The target was a helicase associated domain-containing protein from Micrococcaceae: MTSWNISRHPEWDQLLLAGITVREIAELCHRGPATIHYHLRRREHYEPGFRAKHEAAVAARNKNRPSSIWRRQATELAAFHAEHKRLPRSTGDRAERSLHHWLAAQRKEFQSGQLPAAKIMLLQDVPDWHIDPRQRELDERWSDRFEALVQYVAENGQFPRYRTYTSAKEHSLGIWLHNQRQRRTEGKLAAWRRDALDHELAGWRSYS

The starting binder was a 112-residue nanobody (VHH): EVQLVESGGGLVQAGGSLRLSCVASGIIFRLYSMAWYRQPPGNERDWVATIMPDGTQYADSVKGRFTVSRDNAKNTLYLQMNSLEPEDTATYYCWDYDDNIWGQGTLVTVSS

Here is the predicted structure of the unmutated complex.
């Protein structure tokens, strides 16, 4: 059981609140409709009124028709993905950079619950469009450092030190750990990162 | 979106000075620890200096000659290099400890 939220599928919650139907979510996420229905029933139990919000969003859906300009961008994104089998990057040519920034704006609206269902459905042919690939890359890089720290502690029986270190590896990991402690103190350490550290590395929060 | 771009490298005579810059695009938090490394021709990358929220650290070979600093308003990390020696010839990289991100490097050549 994770301690970081009570919803096991916050991404489904975002889709439901955007006015995407249970049937559509099941198709988008490659799940059975009964699974989505069960999730919605549990969400309503813990947050009364959630179903009403979903139904209101479904009812409002057709009022947010995408413009022809927006639809052209969605078509260009789909063509890019069909050709390259990946999402556009910020480091490509001008056309690719334009698609990258456009898609980033769609993801921002999606995460804030402001992307209409009609736009979401037009993006469905592009796998993982709603996942920020840059944030995924950053999270993977963080996880690599975390794993190196876990291995270091397992091998050495102590946390790496950054002031009295005896190796370049200890120095680097010690600085990294120090930075995580500082971000936690300032409330800037993402909850999943804090939870990973708490789970694998008892005592990491303290310099003791 | 987070990228590190070094600049300020070039050819300089021994005893001279250079100031390197590392500009971060994307989000930079003032409490991030960052480092300078250098790779001499045909050798491994060597640690040069680290700036942390609570201080700086330097390799023994550069203490007293190099100063790391940052300008949070410009999202820029600096390395002031004084009293340069031919042995300081290397490609200099900045590095982000949090996300394990390296810059592409800037070449410094110190002639005798």

The site comprised target helix residues R134, L138, R141, W142, R145, H171, S172, I175, W176, H178, N179, Q182, R183 and E186, and loop residues Y162, R163, Y165 and K188. Numbering is sequential along each chain and follows no antibody scheme. All structures and outcomes described here were model predictions, not experimental results. Each round mutated the reference, the best binder up to that point, and was judged against it.

Round 1 made Y97K in CDR3, where the tyrosine had rested against target I175. The predicted outcome was a loss of binding. The variant could not be placed reliably, perhaps because a charged side chain suited this nonpolar contact poorly.

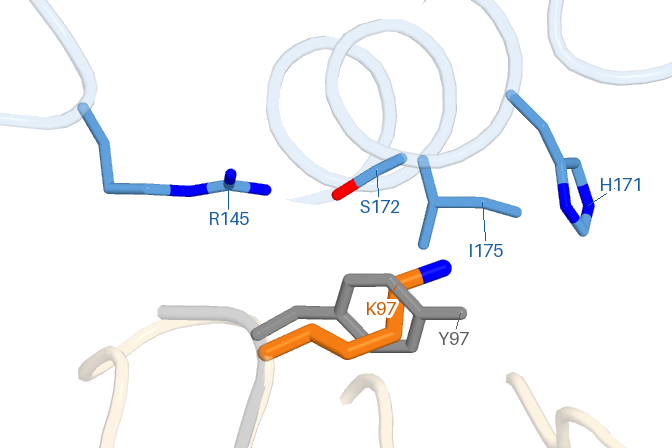
Y97K is overlaid on the reference pose, with the old side chain in gray, the new one in orange, and target R145, H171, S172 and I175 in blue. The close-ups each come from a single predicted structure, whose polar contacts are dashed; the description keeps to bonds found in a majority of the models.

Round 2 paired L31I, at a CDR1 position without a consistent target contact, with Y97Q, at the position packed against target I175. Our model estimated that binding was essentially unchanged, and neither mutation was kept. Q97 still lay against I175, although binder D98 lost its hydrogen bond to target N179. A neutral side chain could apparently stand in for the ring.

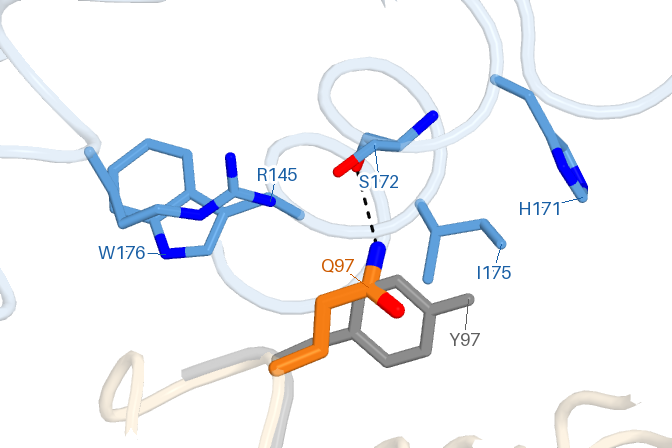
Y97Q is shown with target R145, H171, S172, I175 and W176.

Round 3 introduced T50Q in CDR2, where the threonine had only grazed target H171 and I175. With this mutation, binding was expected to be poorer. No dependable pose emerged; the longer glutamine may have lacked room.

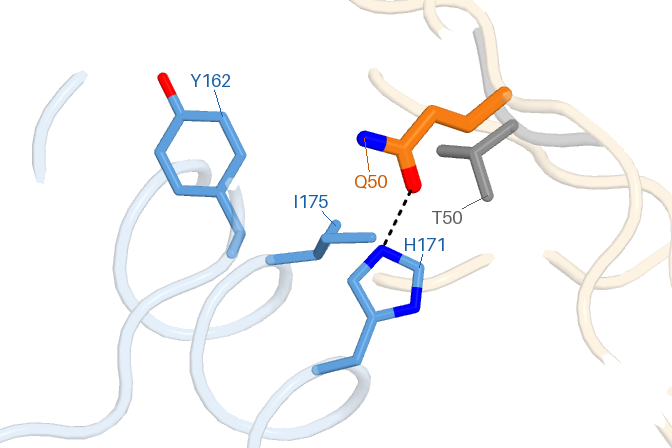
T50Q is shown with target Y162, H171 and I175.

Round 4 combined Q57L in CDR2 with D99L in CDR3. Q57 had hydrogen-bonded to target H171 and the backbone of Y162, while D99 had leaned on target L138. Given both leucines, the binder was predicted to bind about as well, and the reference stood. L57 made only glancing contacts, but the L99 backbone bonded to target R141 and binder Y97 reached target S172. Losses and gains may have cancelled.

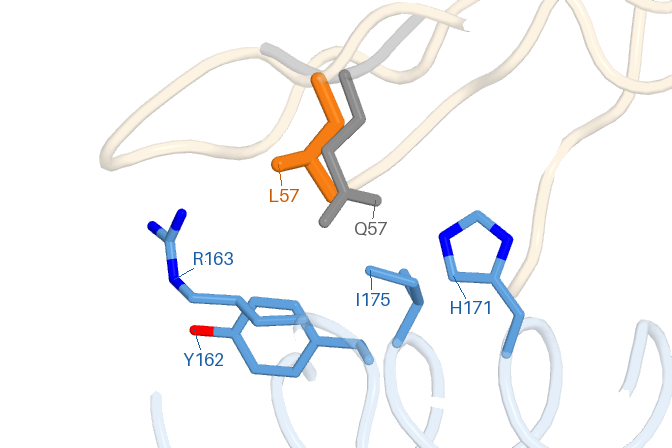
Q57L is shown with target Y162, R163, H171 and I175.

Round 5 made D98L in CDR3, replacing an aspartate that had hydrogen-bonded to target N179 and Q180 and formed a salt bridge with R183. The computed result was weaker binding. The placement was uncertain, but a leucine side chain could supply none of these polar interactions, which probably explained the loss.

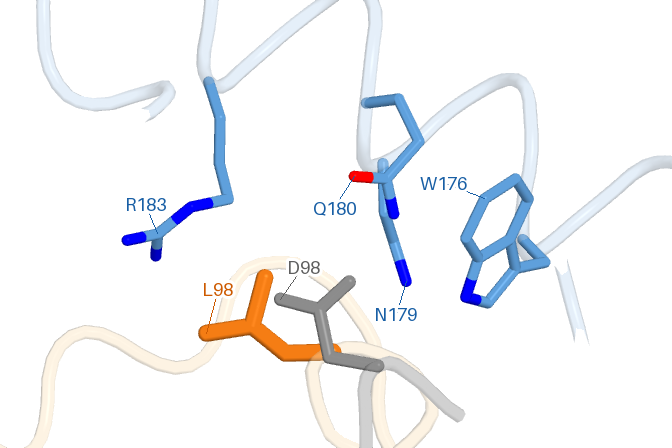
D98L is shown with target W176, N179, Q180 and R183.

Round 6 introduced Y32D in CDR1 and Y97E in CDR3, whose tyrosines had lain against target R183 and I175, respectively. Our model estimated that the pair diminished binding. It found no convincing pose. Both mutations traded a broad packing surface for a charge, and either could have been responsible.

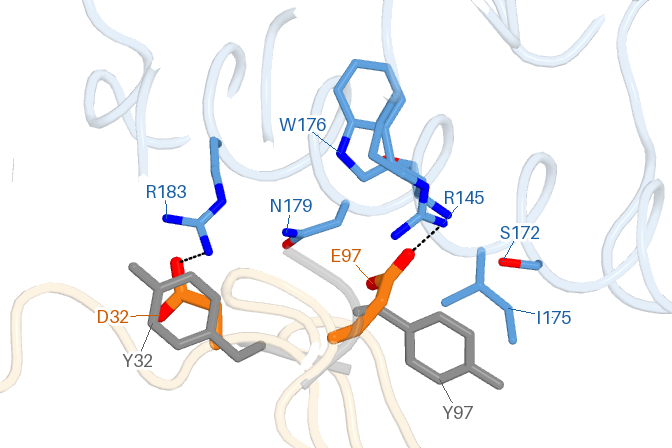
Y32D and Y97E are shown with target R145, S172, I175, W176, N179 and R183.

Round 7 tested Y97R, again replacing the tyrosine beside target I175. With arginine there, binding was predicted to be poorer. The complex was poorly defined. As with lysine, positive charge may have been unwelcome beside a nonpolar residue in an arginine-rich site.

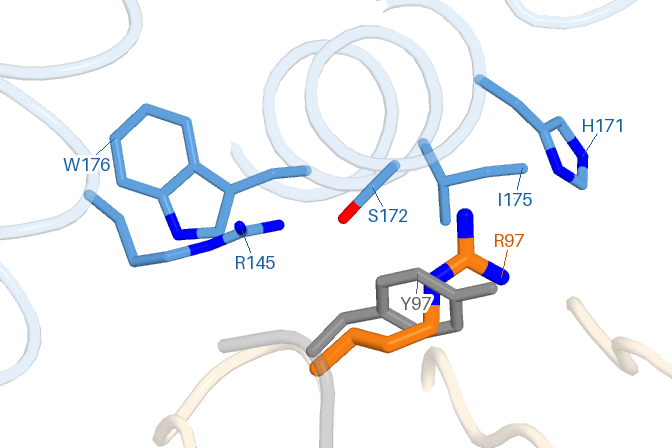
Y97R is overlaid on the reference pose, with target R145, H171, S172, I175 and W176.

Round 8 combined L31I with M52A in CDR2. L31 had no regular partner, whereas M52 had nestled against target Y162, I175 and H178. The resulting binder was expected to bind worse. It could not be positioned with confidence. Lost methionine packing was the likelier cause, since L31I had appeared tolerated in round 2, but M52A was not tested alone.

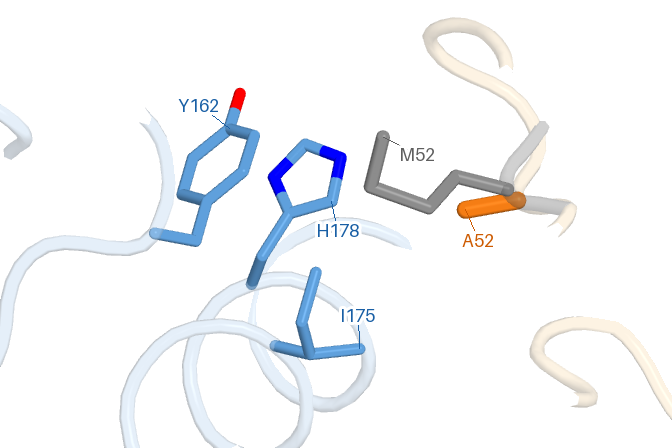
M52A is overlaid on the reference pose, with target Y162, I175 and H178.

Round 9 made M52F at the same contact with target Y162, I175 and H178. The modelled outcome was a loss of binding. No reliable pose was obtained. Hydrophobicity alone seemed insufficient, and a rigid ring may not have fitted where flexible methionine did.

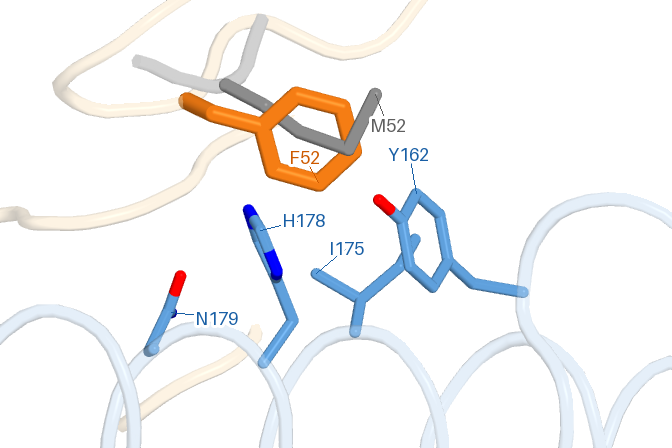
M52F is shown with target Y162, I175, H178 and N179.

Round 10 introduced R30D in CDR1, where the arginine had made no lasting target contact. Our model estimated that this boosted binding, and the variant replaced the starting design as the reference. D30 formed a salt bridge with target R183. Elsewhere, the backbone of binder G26 gained a hydrogen bond to target R134, while that of binder N100 lost one to target R141. Reversing the charge probably suited this basic surface.

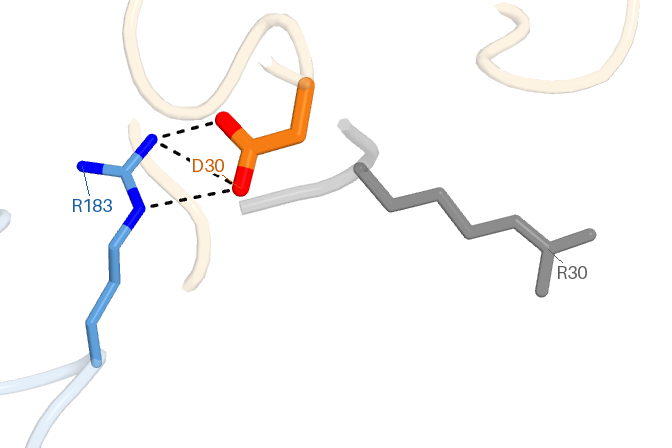
R30D is shown with target R183, with the earlier binder overlaid on the new pose.

Round 11 made D98N and D99N. In the new reference, D98 had hydrogen-bonded to target N179 and Q180 and formed a salt bridge with R183, while D99 had formed one with target R141. With both amides in place, binding was expected to be poorer. The pose was unresolved. Removing the charges presumably cost the salt bridges, although the two effects were not separated.

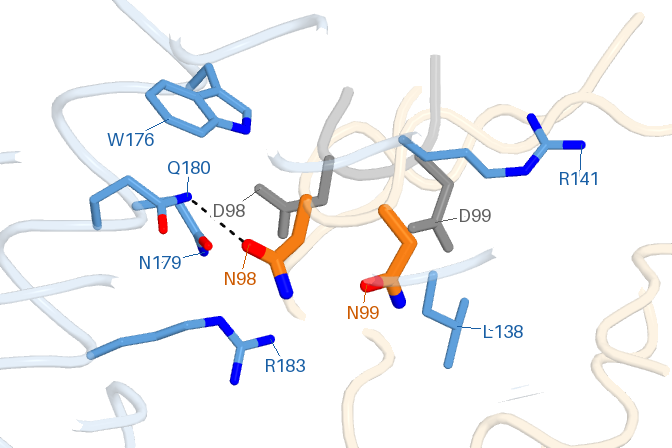
D98N and D99N are shown with target L138, R141, W176, N179, Q180 and R183.

Round 12 repeated Y97R on the R30D background, where Y97 had contacted target S172 and I175 and bonded through its backbone to R145. This binder was predicted to bind far worse. Again no credible pose emerged, consistent with a position that tolerated positive charge poorly on either background.

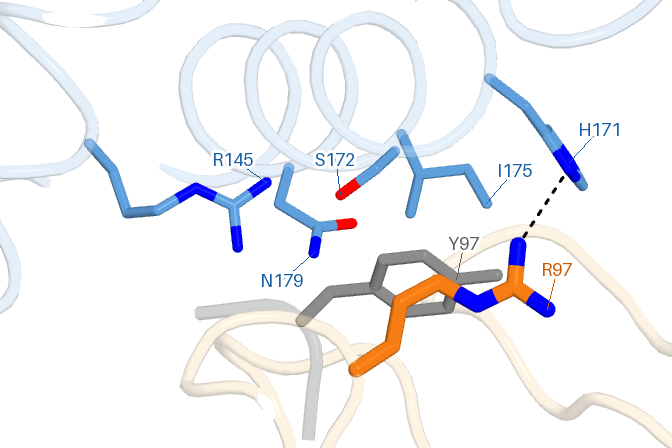
Y97R is shown with target R145, H171, S172, I175 and N179.

Round 13 tested D99L alone, replacing the aspartate that had packed and paired with target R141. The predicted outcome was a gain in binding, and D99L joined R30D in the reference. L99 hydrogen-bonded to R141 through its backbone. Binder Y32 gained contact with target E186, and binder D30 exchanged its salt bridge with target R183 for a backbone hydrogen bond. The charge at position 99 thus seemed dispensable, though the contacts did not clearly explain the preference for leucine.

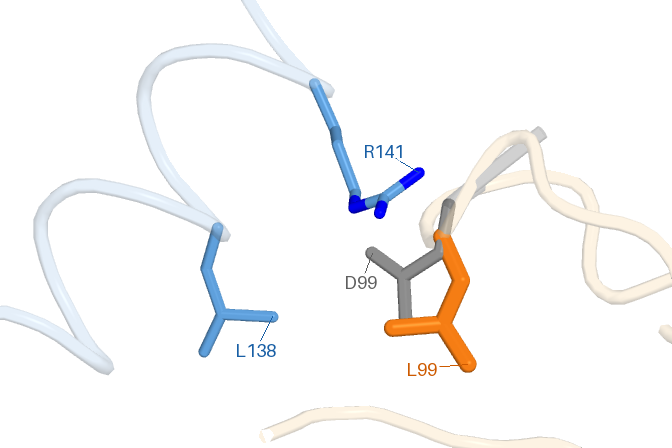
D99L is shown with target L138 and R141.

Round 14 combined S33T in CDR1 with N100Q in CDR3. S33 had hydrogen-bonded to target N179, and N100 had rested on target R145. Our model estimated that binding improved, and both were carried forward. T33 kept the bond to N179 and added packing, while Q100 lay against target R141 and hydrogen-bonded to its backbone and to R145. Binder Y32 gained a bond to the target Q182 backbone and binder Y97 reached target W176, although binder G26 and F29 lost contacts. Each mutation added one carbon while remaining polar, which may have tightened the fit; neither could be credited alone.

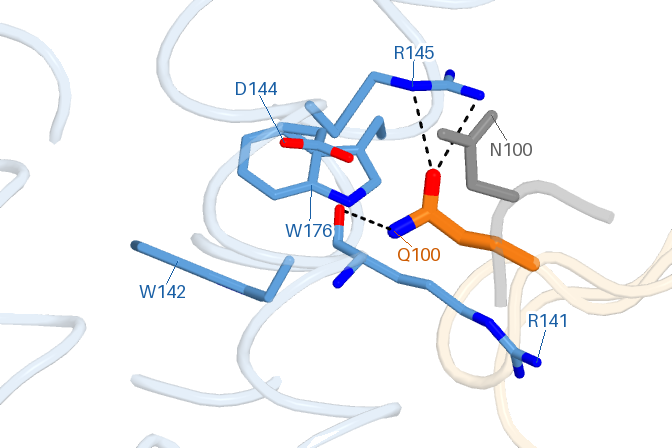
N100Q is shown with target R141, W142, D144, R145 and W176.

Round 15 introduced Y32A and D98L. Y32 had lain across target Q182, R183 and E186, hydrogen-bonding to E186 and the Q182 backbone, while D98 had engaged target N179 and R183. With these mutations, binding was expected to be far poorer. No trustworthy pose remained, plausibly because two partners of R183 and their polar bonds were removed together.

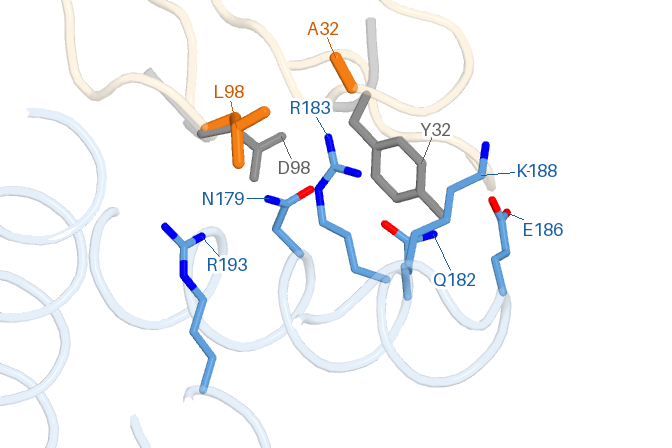
Y32A and D98L are overlaid on the reference pose, with target N179, Q182, R183, E186, K188 and R193.

Round 16 paired I28L in CDR1 with P53K in CDR2. I28 had no persistent contact, and P53 had touched target Q182. Given both, the binder was predicted to bind better, and it became the reference. L28 remained without a regular partner, whereas K53 packed against target E186 and formed a salt bridge with it. Binder Y32 reached target K188 but lost its bond to the Q182 backbone. The new charge pair was a plausible cause, although P53K was not isolated.

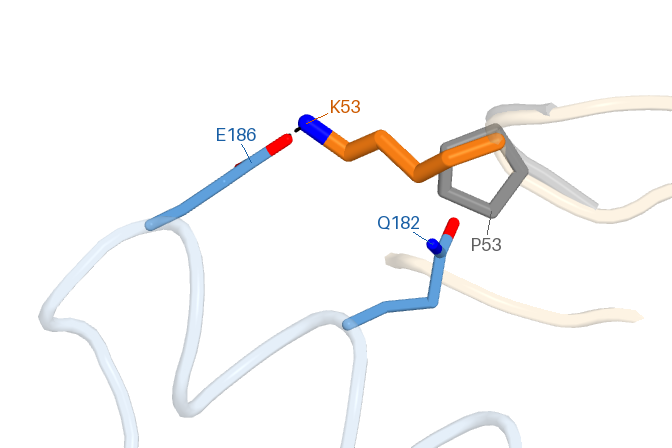
P53K is shown with target Q182 and E186.

The best design carried I28L, R30D, S33T, P53K, D99L and N100Q. It had a confidently modelled interface and was predicted to bind far better than the starting nanobody. Its sequence was: EVQLVESGGGLVQAGGSLRLSCVASGILFDLYTMAWYRQPPGNERDWVATIMKDGTQYADSVKGRFTVSRDNAKNTLYLQMNSLEPEDTATYYCWDYDLQIWGQGTLVTVSS

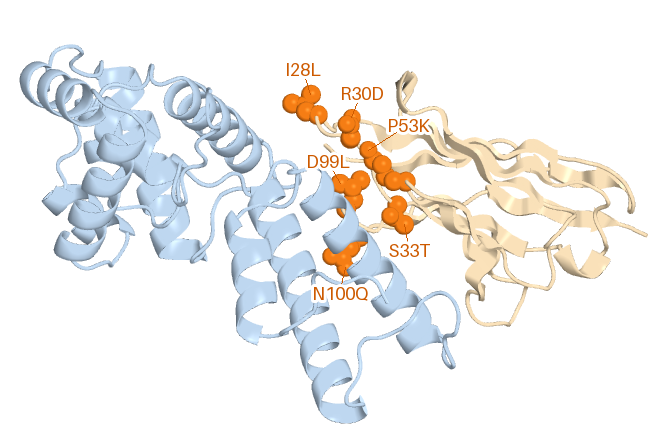
The final complex is shown with the target in pale blue, the binder in pale orange, and side chains that differ from the start as orange spheres.

Overall, the predictions favored uncharged binder side chains around target Y162, I175 and H178: tyrosine at 97, where glutamine seemed tolerated, flexible methionine at 52 and compact threonine at 50. Around target N179 and R183, they favored aspartate at binder position 98, a broad tyrosine at 32 and a small hydroxyl side chain at 33. Binder W47, D54 and Q57 supplied further contacts.

The preferred charge depended on position. An acid was favored at binder position 30, near target R183 and K188, and a lysine at 53, introduced alongside L28, met target E186. Beside target R141 and R145, the favored designs instead carried leucine at 99 and glutamine at 100. The predictions argued against positive charge at 97, loss of the aspartate at 98, glutamine at 50 and phenylalanine at 52. On the weaker evidence of paired mutations, they also discouraged an acid at 97, alanine at 52 and removal of the ring at 32.